Designing a nanobody against an LSM domain protein from Bacillales

The target, an LSM domain protein from Bacillales, has this sequence: MGLWKYVQKRVQIVFNDGTVLEGFVHDYIDQEDTDFDYDEIIFTPDGGNMIAVGEDEIKQIHSI

The starting nanobody, numbered sequentially along its chain, is: QVQLVETGGGLVQAGGSLRLSCAASGRPISLYAMAWFRQAPGTEREFVALITTDGSTEYADSVKGRFVISRDNDKNMAYLQMNSLKSEDTAIYYCGAASERSIDGLLKASGYRYWGQGTQVTVSS

Predicted starting complex, target first:
């Protein structure tokens, strides 16, 4: 889903479990080059702490 | 990748205490919610406790007032202090890590992406 394009943007993330969070994407980690896991983003949800979110946990993501 | 390793399990008499440790490597646990689940033979993994990135905690009703979850982000460790142990606490205890989101999603084992191998806790009378 091209997570690298959201770096430094506000997004809405819909998780596979239906949870919806809005916040800021700080960085992108391409895991296929190092250990063949899914890509990840470093993301701060509004009112929360910085977390890692894996591509495999995301149902939808878009800029807001 | 996050690797999790539990230690501190063992045999203990009812009414006793144990402290479980979960050593993490690969990434800082500051990026994750951390939890303990347990599994007795013939059952599914049961939620025990979770601790959010900001230190807020949730507990299963069966362990409230007896167990305490904590985290030490500087050491990349999570812990479960278990007091007033009962025979029904006998299980394999697993440490889990997840992307932090709604608490409801984190009360289920399916909400956790990374797991340790488990450590056995056996409570004898």
């Amino acid at each position: 889903m091209g997570l690298w394009k959201y770096v430094q943007k506000r997004v809405q993330i819909v998780f596979n479990d239906g949870t919806v969070l809005e916040g800021f994407v700080h960085d992108y980690i391409d895991q296929e080059d190092t250990d063949f896991d899914y890509d990840e983003i470093i993301f701060t949800p509004d009112g929360g702490n910085m977390i890692a979110v894996g591509e495999d946990e995301i149902k939808q993501i878009h800029s807001i | 990748q996050v690797q999790l390793v539990e230690t501190g399990g063992g045999l203990v008499q009812a009414g006793g205490s144990l402290r479980l440790s979960c050593a993490a490597s690969g990434r800082p646990i500051s990026l994750y919610a951390m939890a303990w689940f347990r599994q007795a033979p013939g059952t599914e993994r049961e939620f025990v406790a979770l601790i959010t990135t900001d230190g807020s905690t949730e507990y299963a009703d069966s362990v409230k007032g007896r167990f305490v979850i904590s985290r030490d982000n500087d050491k990349n460790m999570a812990y479960l202090q278990m007091n007033s142990l009962k025979s029904e606490d006998t299980a394999i205890y697993y440490c889990g890590a997840a992307s932090e989101r709604s608490i409801d999603g984190l009360l289920k084992a399916s909400g956790y992406r990374y797991w340790g191998q488990g450590t056995q806790v056996t409570v004898s009378s």

Every structure and binding outcome here comes from computation, and none from measurement.

Q: Does Arg101→Gly, in the binder's CDR3, favour predicted binding or disfavour it?

A: It disfavours it, so the starting design remains the baseline. Arg101 lies against the target's Phe15, Asp17 and Thr19 and forms salt bridges with Asp17 and Glu57. The glycine variant has no reliable docked structure, perhaps because it gives up both a long side chain and a positive charge beside acidic residues.

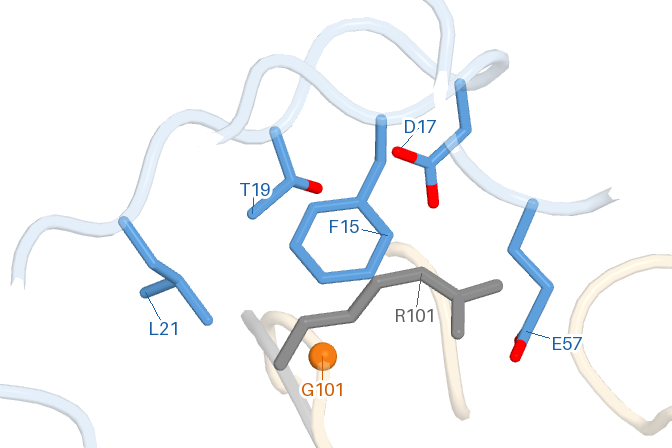
Arg101→Gly laid onto the baseline's pose near target Phe15, Asp17, Thr19 and Glu57, with the old side chain gray, the new one orange and the target's residues blue. Only one of the repeated predictions is pictured each time, with dashes for its possible hydrogen bonds; some don't hold up in repeat predictions, and the text doesn't count them.

Q: Are Leu31→Pro in CDR1, with Arg101→Lys and Arg113→His in CDR3, expected to increase affinity for the target?

A: Yes, an increase is expected, and this becomes the baseline. Pro31 keeps leucine's packing on the target's Met50, Ile51 and Ala52 and its backbone hydrogen bond with Ala52, and also reaches Ile42. Lys101 merely rests against Glu57. His113 trades arginine's salt bridges with Glu40 and Asp56 for packing and a hydrogen bond with Tyr38.

The pose shifts too: binder Arg27 meets target Ile29, binder Tyr32 hydrogen bonds to Glu40, and binder Thr53 moves from Asn49 to Ile51. Better nonpolar packing may outweigh the lost salt bridges, but no single replacement can take the credit.

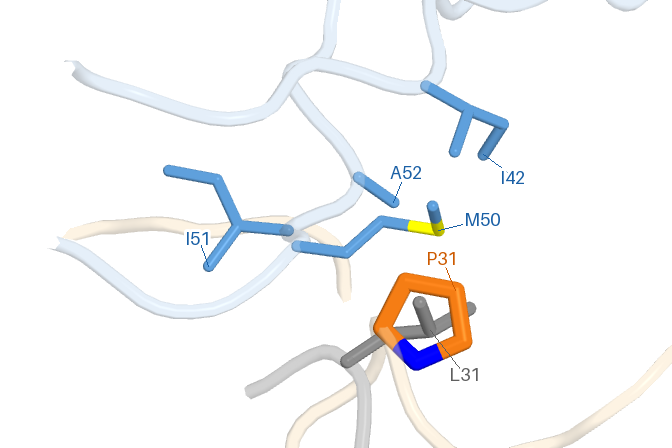
Leu31→Pro beside target Ile42, Met50, Ile51 and Ala52.

Q: How does Pro31→Lys rate in the prediction: helps, hurts or neutral?

A: It hurts badly. Proline sits on the target's nonpolar Ile42, Met50, Ile51 and Ala52, while the lysine variant cannot be placed with confidence. A charged side chain probably suits this greasy patch less well than proline or leucine.

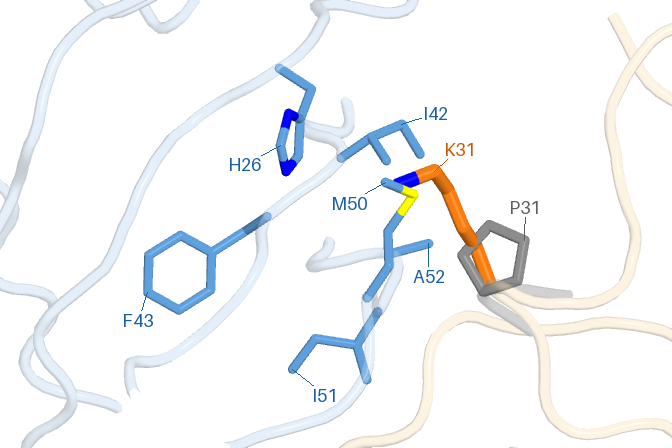
Pro31→Lys laid onto the baseline's pose near target Ile42, Met50, Ile51 and Ala52.

Q: How would predicted binding shift if the binder took on Tyr32→His in CDR1?

A: It would likely weaken greatly. Tyr32 hydrogen bonds to the target's Glu40 and packs against Ala52; with histidine, the docking is uncertain. The shorter ring may be unable to serve both partners.

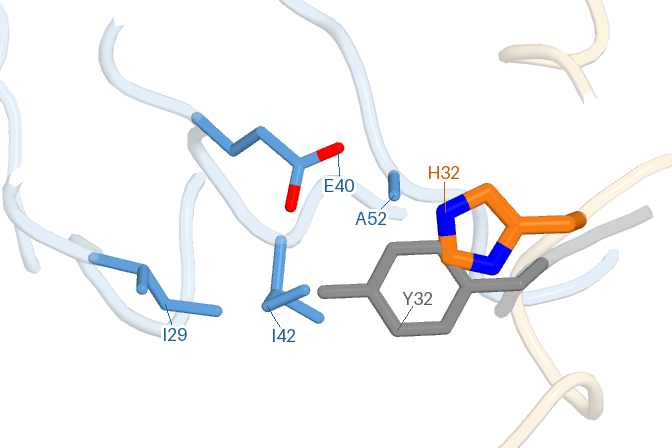
Tyr32→His beside target Ile29, Glu40, Ile42 and Ala52.

Q: Does combining Thr53→Leu in CDR2 with Ser99→Tyr and Glu100→Lys in CDR3 favour predicted binding or disfavour it?

A: It strongly disfavours it, and no dependable pose emerges. In the baseline, all these residues lie along one target strand: Thr53 on Ile51, Ser99 on Ala52 and Val53, and Glu100 on Ile51 with a backbone hydrogen bond to Ala52. Extra bulk could crowd this close approach, though the round cannot single out a cause.

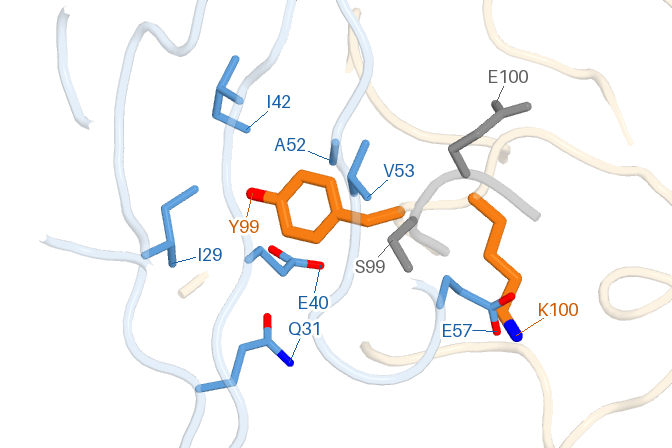
Ser99→Tyr and Glu100→Lys laid onto the baseline's pose near target Glu40, Ala52, Val53 and Glu57.

Q: Are Pro31→Leu, Ala33→Pro and His113→Arg together expected to increase affinity?

A: No; a large decrease is expected, with no trustworthy pose. Positions 31 and 113 return to their starting residues, giving up proline's fit on the target's nonpolar patch and histidine's on Tyr38. Ala33 has no lasting target contact, but proline there could distort the end of CDR1. The reversions, the new proline or both may be responsible.

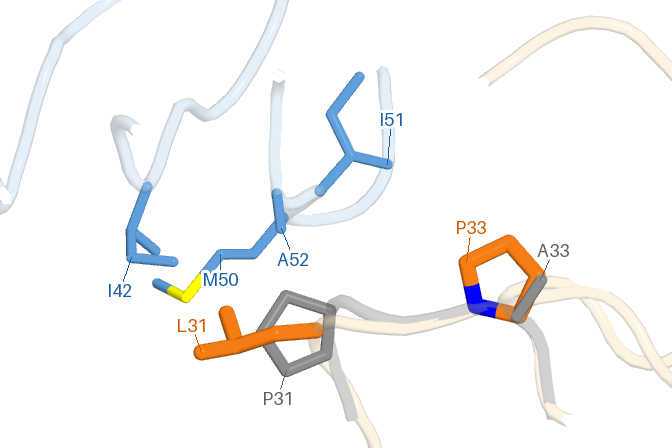
Pro31→Leu and Ala33→Pro laid onto the baseline's pose near target Ile42, Met50, Ile51 and Ala52.

Q: Is Tyr32→Pro predicted to help, hurt or be neutral?

A: It hurts severely, and the complex is no longer modelled with confidence. Proline has nothing to replace tyrosine's hydrogen bond to the target's Glu40, and it constrains the backbone next to the Ala52 contact. Together with the histidine result, this suggests that the position needs tyrosine's reach and hydroxyl.

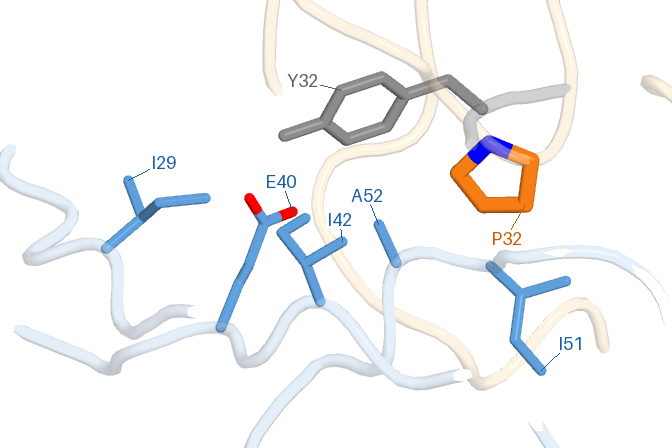
Tyr32→Pro laid onto the baseline's pose near target Glu40, Ile42 and Ala52.

Q: How would predicted binding shift with Tyr114→Trp, at the end of CDR3?

A: It would likely weaken. Tyr114 hydrogen bonds to the target's Gln31 and Glu40 and also leans on Glu40. The tryptophan variant finds no convincing pose. Its ring can donate a hydrogen bond, but is bulkier and probably presents the donor in a less useful place.

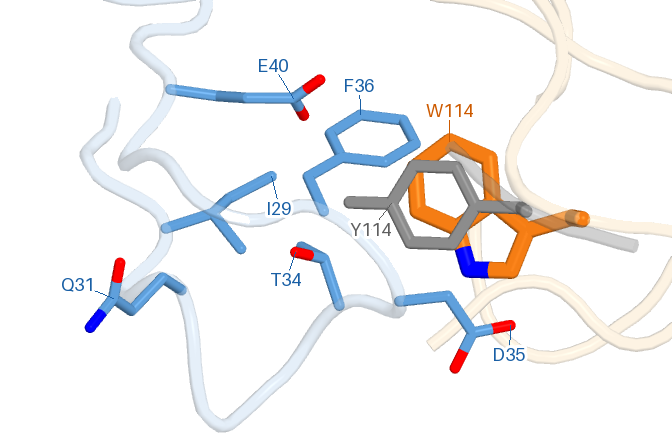
Tyr114→Trp beside target Ile29, Gln31, Phe36 and Glu40.

Q: Does Tyr114→Phe favour predicted binding or disfavour it?

A: It disfavours it heavily, leaving the placement uncertain. Phenylalanine keeps the ring and removes only the hydroxyl, so the hydrogen bonds to the target's Gln31 and Glu40 appear to be much of what tyrosine contributes.

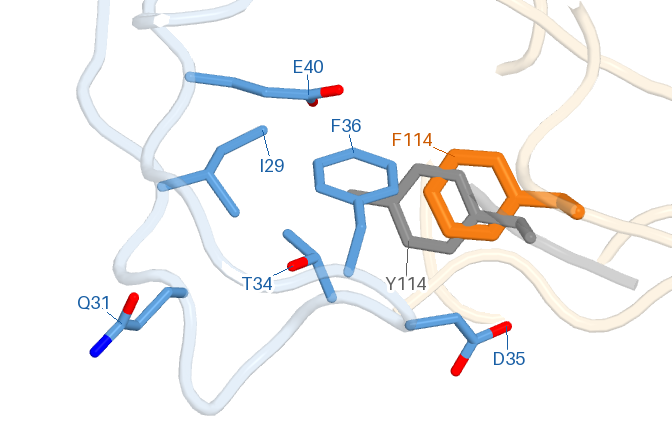
Tyr114→Phe beside target Ile29, Gln31, Phe36 and Glu40.

Q: Are Arg27→Ile and Pro31→Tyr in CDR1, with Thr53→Leu, expected to increase affinity?

A: No; a steep decrease is expected, without a reliable pose. Arg27 lies on the target's Ile29 and forms a salt bridge with Glu40, which isoleucine cannot do. Tyrosine and leucine also enlarge the residues that meet Ile51. Lost charge and crowding are both plausible, and their effects cannot be separated here.

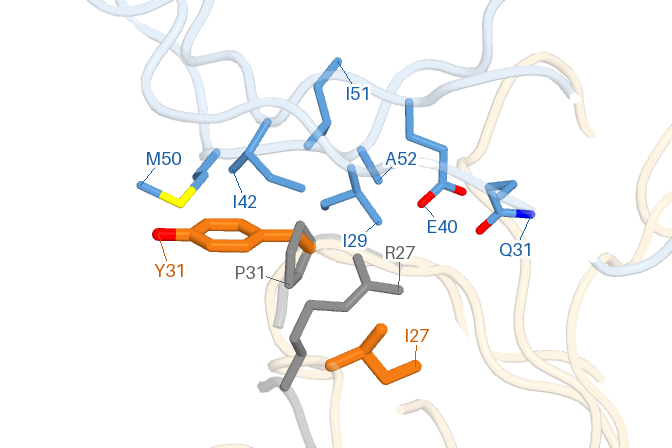
Pro31→Tyr and Arg27→Ile laid onto the baseline's pose near target Ile29, Glu40, Ile42 and Ile51.

Q: How does Gly105→Arg, in CDR3, rate in the prediction: helps, hurts or neutral?

A: It helps, and is carried into the new baseline. Glycine makes no steady contact, whereas arginine forms salt bridges with Asp56 and Glu57 in a helical stretch of the target. The gain probably comes from bringing a long, positive side chain within reach of these acids. Meanwhile, binder Ser99 gains a hydrogen bond to target Tyr38 as His113 loses its own.

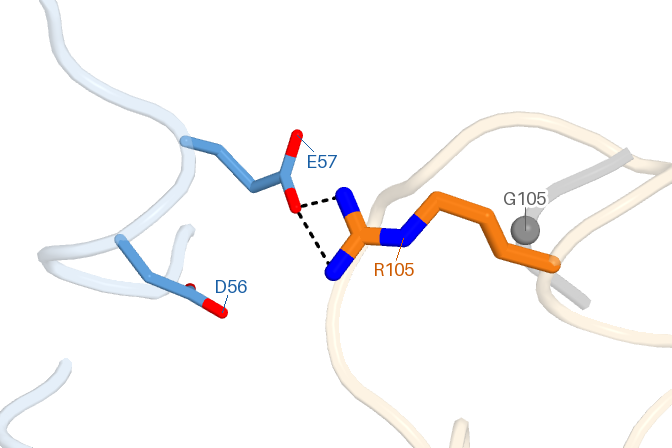
Gly105→Arg beside target Asp56 and Glu57.

Q: How would predicted binding shift if the binder took on Arg27→Asn, Pro31→Met and His113→Leu?

A: It would likely weaken sharply, and the docking becomes unreliable. In the baseline, Arg27 rests on the target's Ile29, Pro31 on the patch around Ile51, and His113 on Phe36 and Tyr38. Methionine and leucine look chemically reasonable for those surfaces, so shape may matter as well, but the shortening at position 27 could equally be the cause.

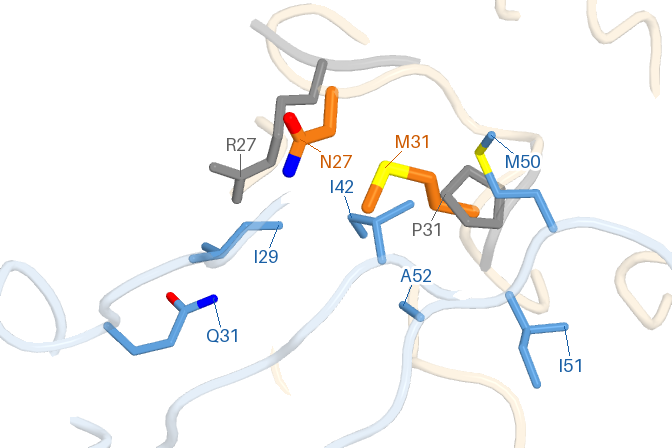
Pro31→Met and Arg27→Asn laid onto the baseline's pose near target Ile29, Ile42, Met50 and Ile51.

Q: With Arg105 now in place, does Tyr114→Phe favour predicted binding or disfavour it?

A: It again disfavours it strongly, with no credible pose. Tyr114 still hydrogen bonds to the target's Gln31 and Glu40 in this baseline, and the added salt bridges apparently cannot make up for losing its hydroxyl.

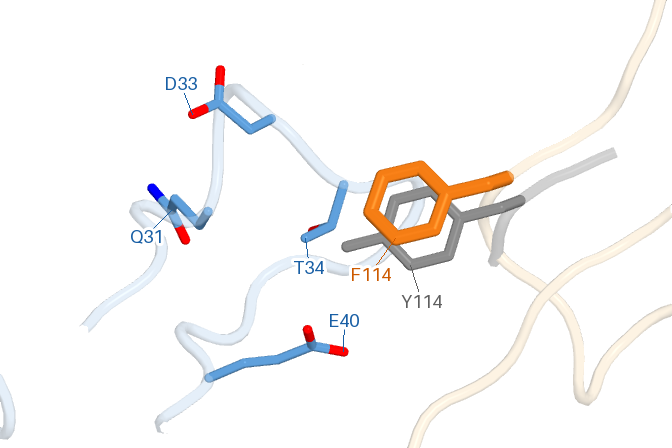
Tyr114→Phe beside target Gln31, Asp33, Thr34 and Glu40.

Q: Is His113→Tyr expected to increase affinity?

A: No; a decrease is expected. Tyrosine keeps histidine's packing on the target's Phe36 and Tyr38 and adds a hydrogen bond to Asp56, while binder Gln1 gains one to the backbone of target Asp30. These contacts do not explain the decline, a reminder that added hydrogen bonds need not improve a prediction.

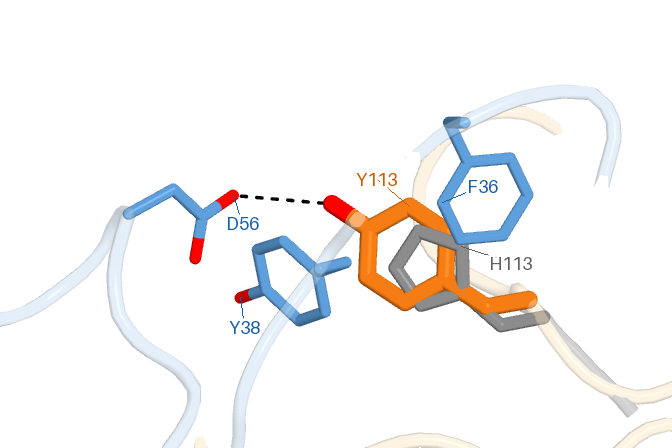
His113→Tyr beside target Phe36, Tyr38 and Asp56.

Q: Are Arg27→Tyr, Ser99→Lys and His113→Tyr together predicted to help, hurt or be neutral?

A: They hurt greatly, and no pose can be trusted. Tyr113 alone costs less and still docks, so the other replacements probably add to the damage. Arg27 lies on the target's Ile29, while little Ser99 fits against Ala52 and Val53 and hydrogen bonds to Tyr38, in a space that may be too tight for lysine.

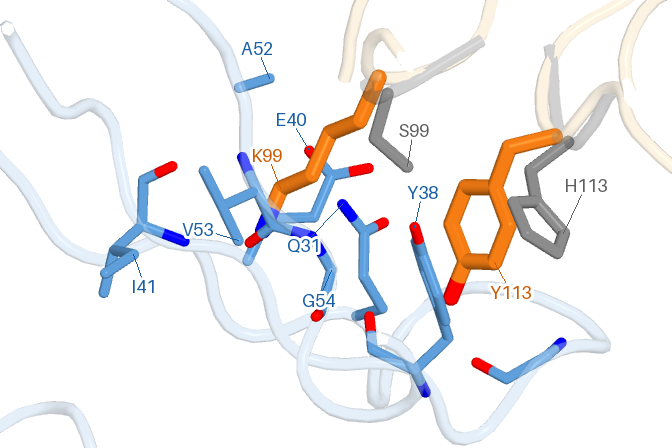
Ser99→Lys and His113→Tyr laid onto the baseline's pose near target Phe36, Tyr38, Ala52 and Val53.

Q: How would predicted binding shift with Glu100→Tyr?

A: It would probably strengthen greatly, and this becomes the baseline. Tyrosine preserves glutamate's packing on the target's Ile51 and its backbone hydrogen bond with Ala52, and extends to Phe15 and Leu21. An aromatic ring likely suits this hydrophobic surface much better than a carboxylate, and it also removes a negative charge facing an acidic target. The gain comes even though binder Arg105 loses its salt bridge with Asp56.

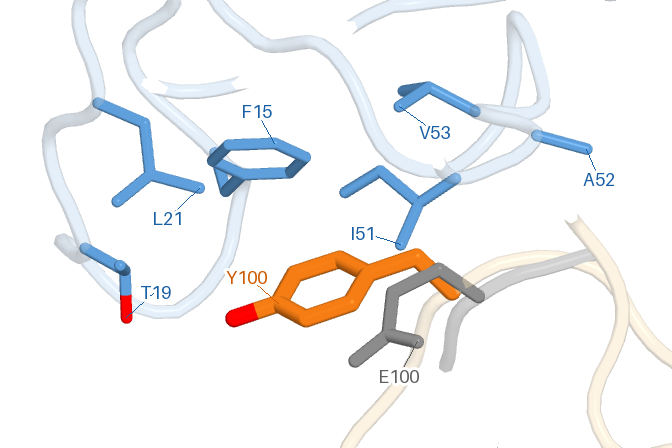
Glu100→Tyr beside target Phe15, Leu21, Ile51 and Ala52.

The best design overall carries Leu31→Pro, Glu100→Tyr, Arg101→Lys, Gly105→Arg and Arg113→His. It has a confidently modelled interface and is predicted to bind far better than the starting nanobody.

Its sequence is: QVQLVETGGGLVQAGGSLRLSCAASGRPISPYAMAWFRQAPGTEREFVALITTDGSTEYADSVKGRFVISRDNDKNMAYLQMNSLKSEDTAIYYCGAASYKSIDRLLKASGYHYWGQGTQVTVSS

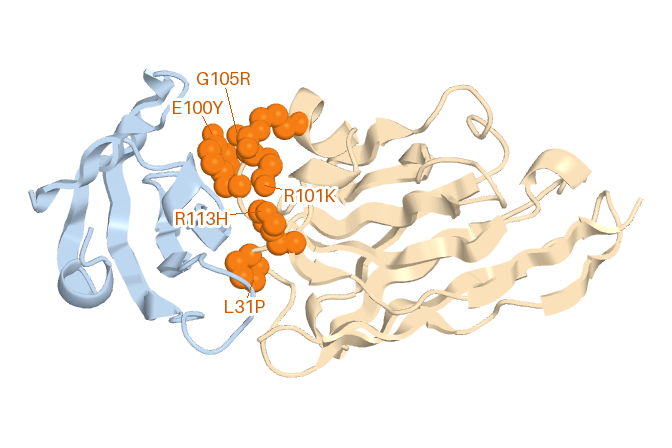
The whole final complex, with the target pale blue, the binder pale orange and the side chains that differ from the start as orange spheres.

The predictions favour a binder that grips the target's strand at Ile51 and Ala52, with backbone hydrogen bonds to Ala52 from binder positions 31 and 100 and nonpolar packing alongside. That means a compact proline at 31 against Ile42 and Met50, and an aromatic tyrosine at 100 reaching Phe15 and Leu21. Around this core they favour tyrosines at 32 and 114 to hydrogen bond with target Glu40, the latter also with Gln31, and an arginine at 105 to pair with Glu57. Histidine is preferred over tyrosine at 113, against target Tyr38. Arg27, Thr53 and Ser99 on the binder also seem worth keeping, although they are only ever replaced in combinations.

The predictions argue against lysine at 31, glycine in place of the starting Arg101, and giving up either Tyr32 or Tyr114, even for another aromatic ring. More tentatively, they warn against adding bulk at 53 and 99, where the binder lies close to the target's strand.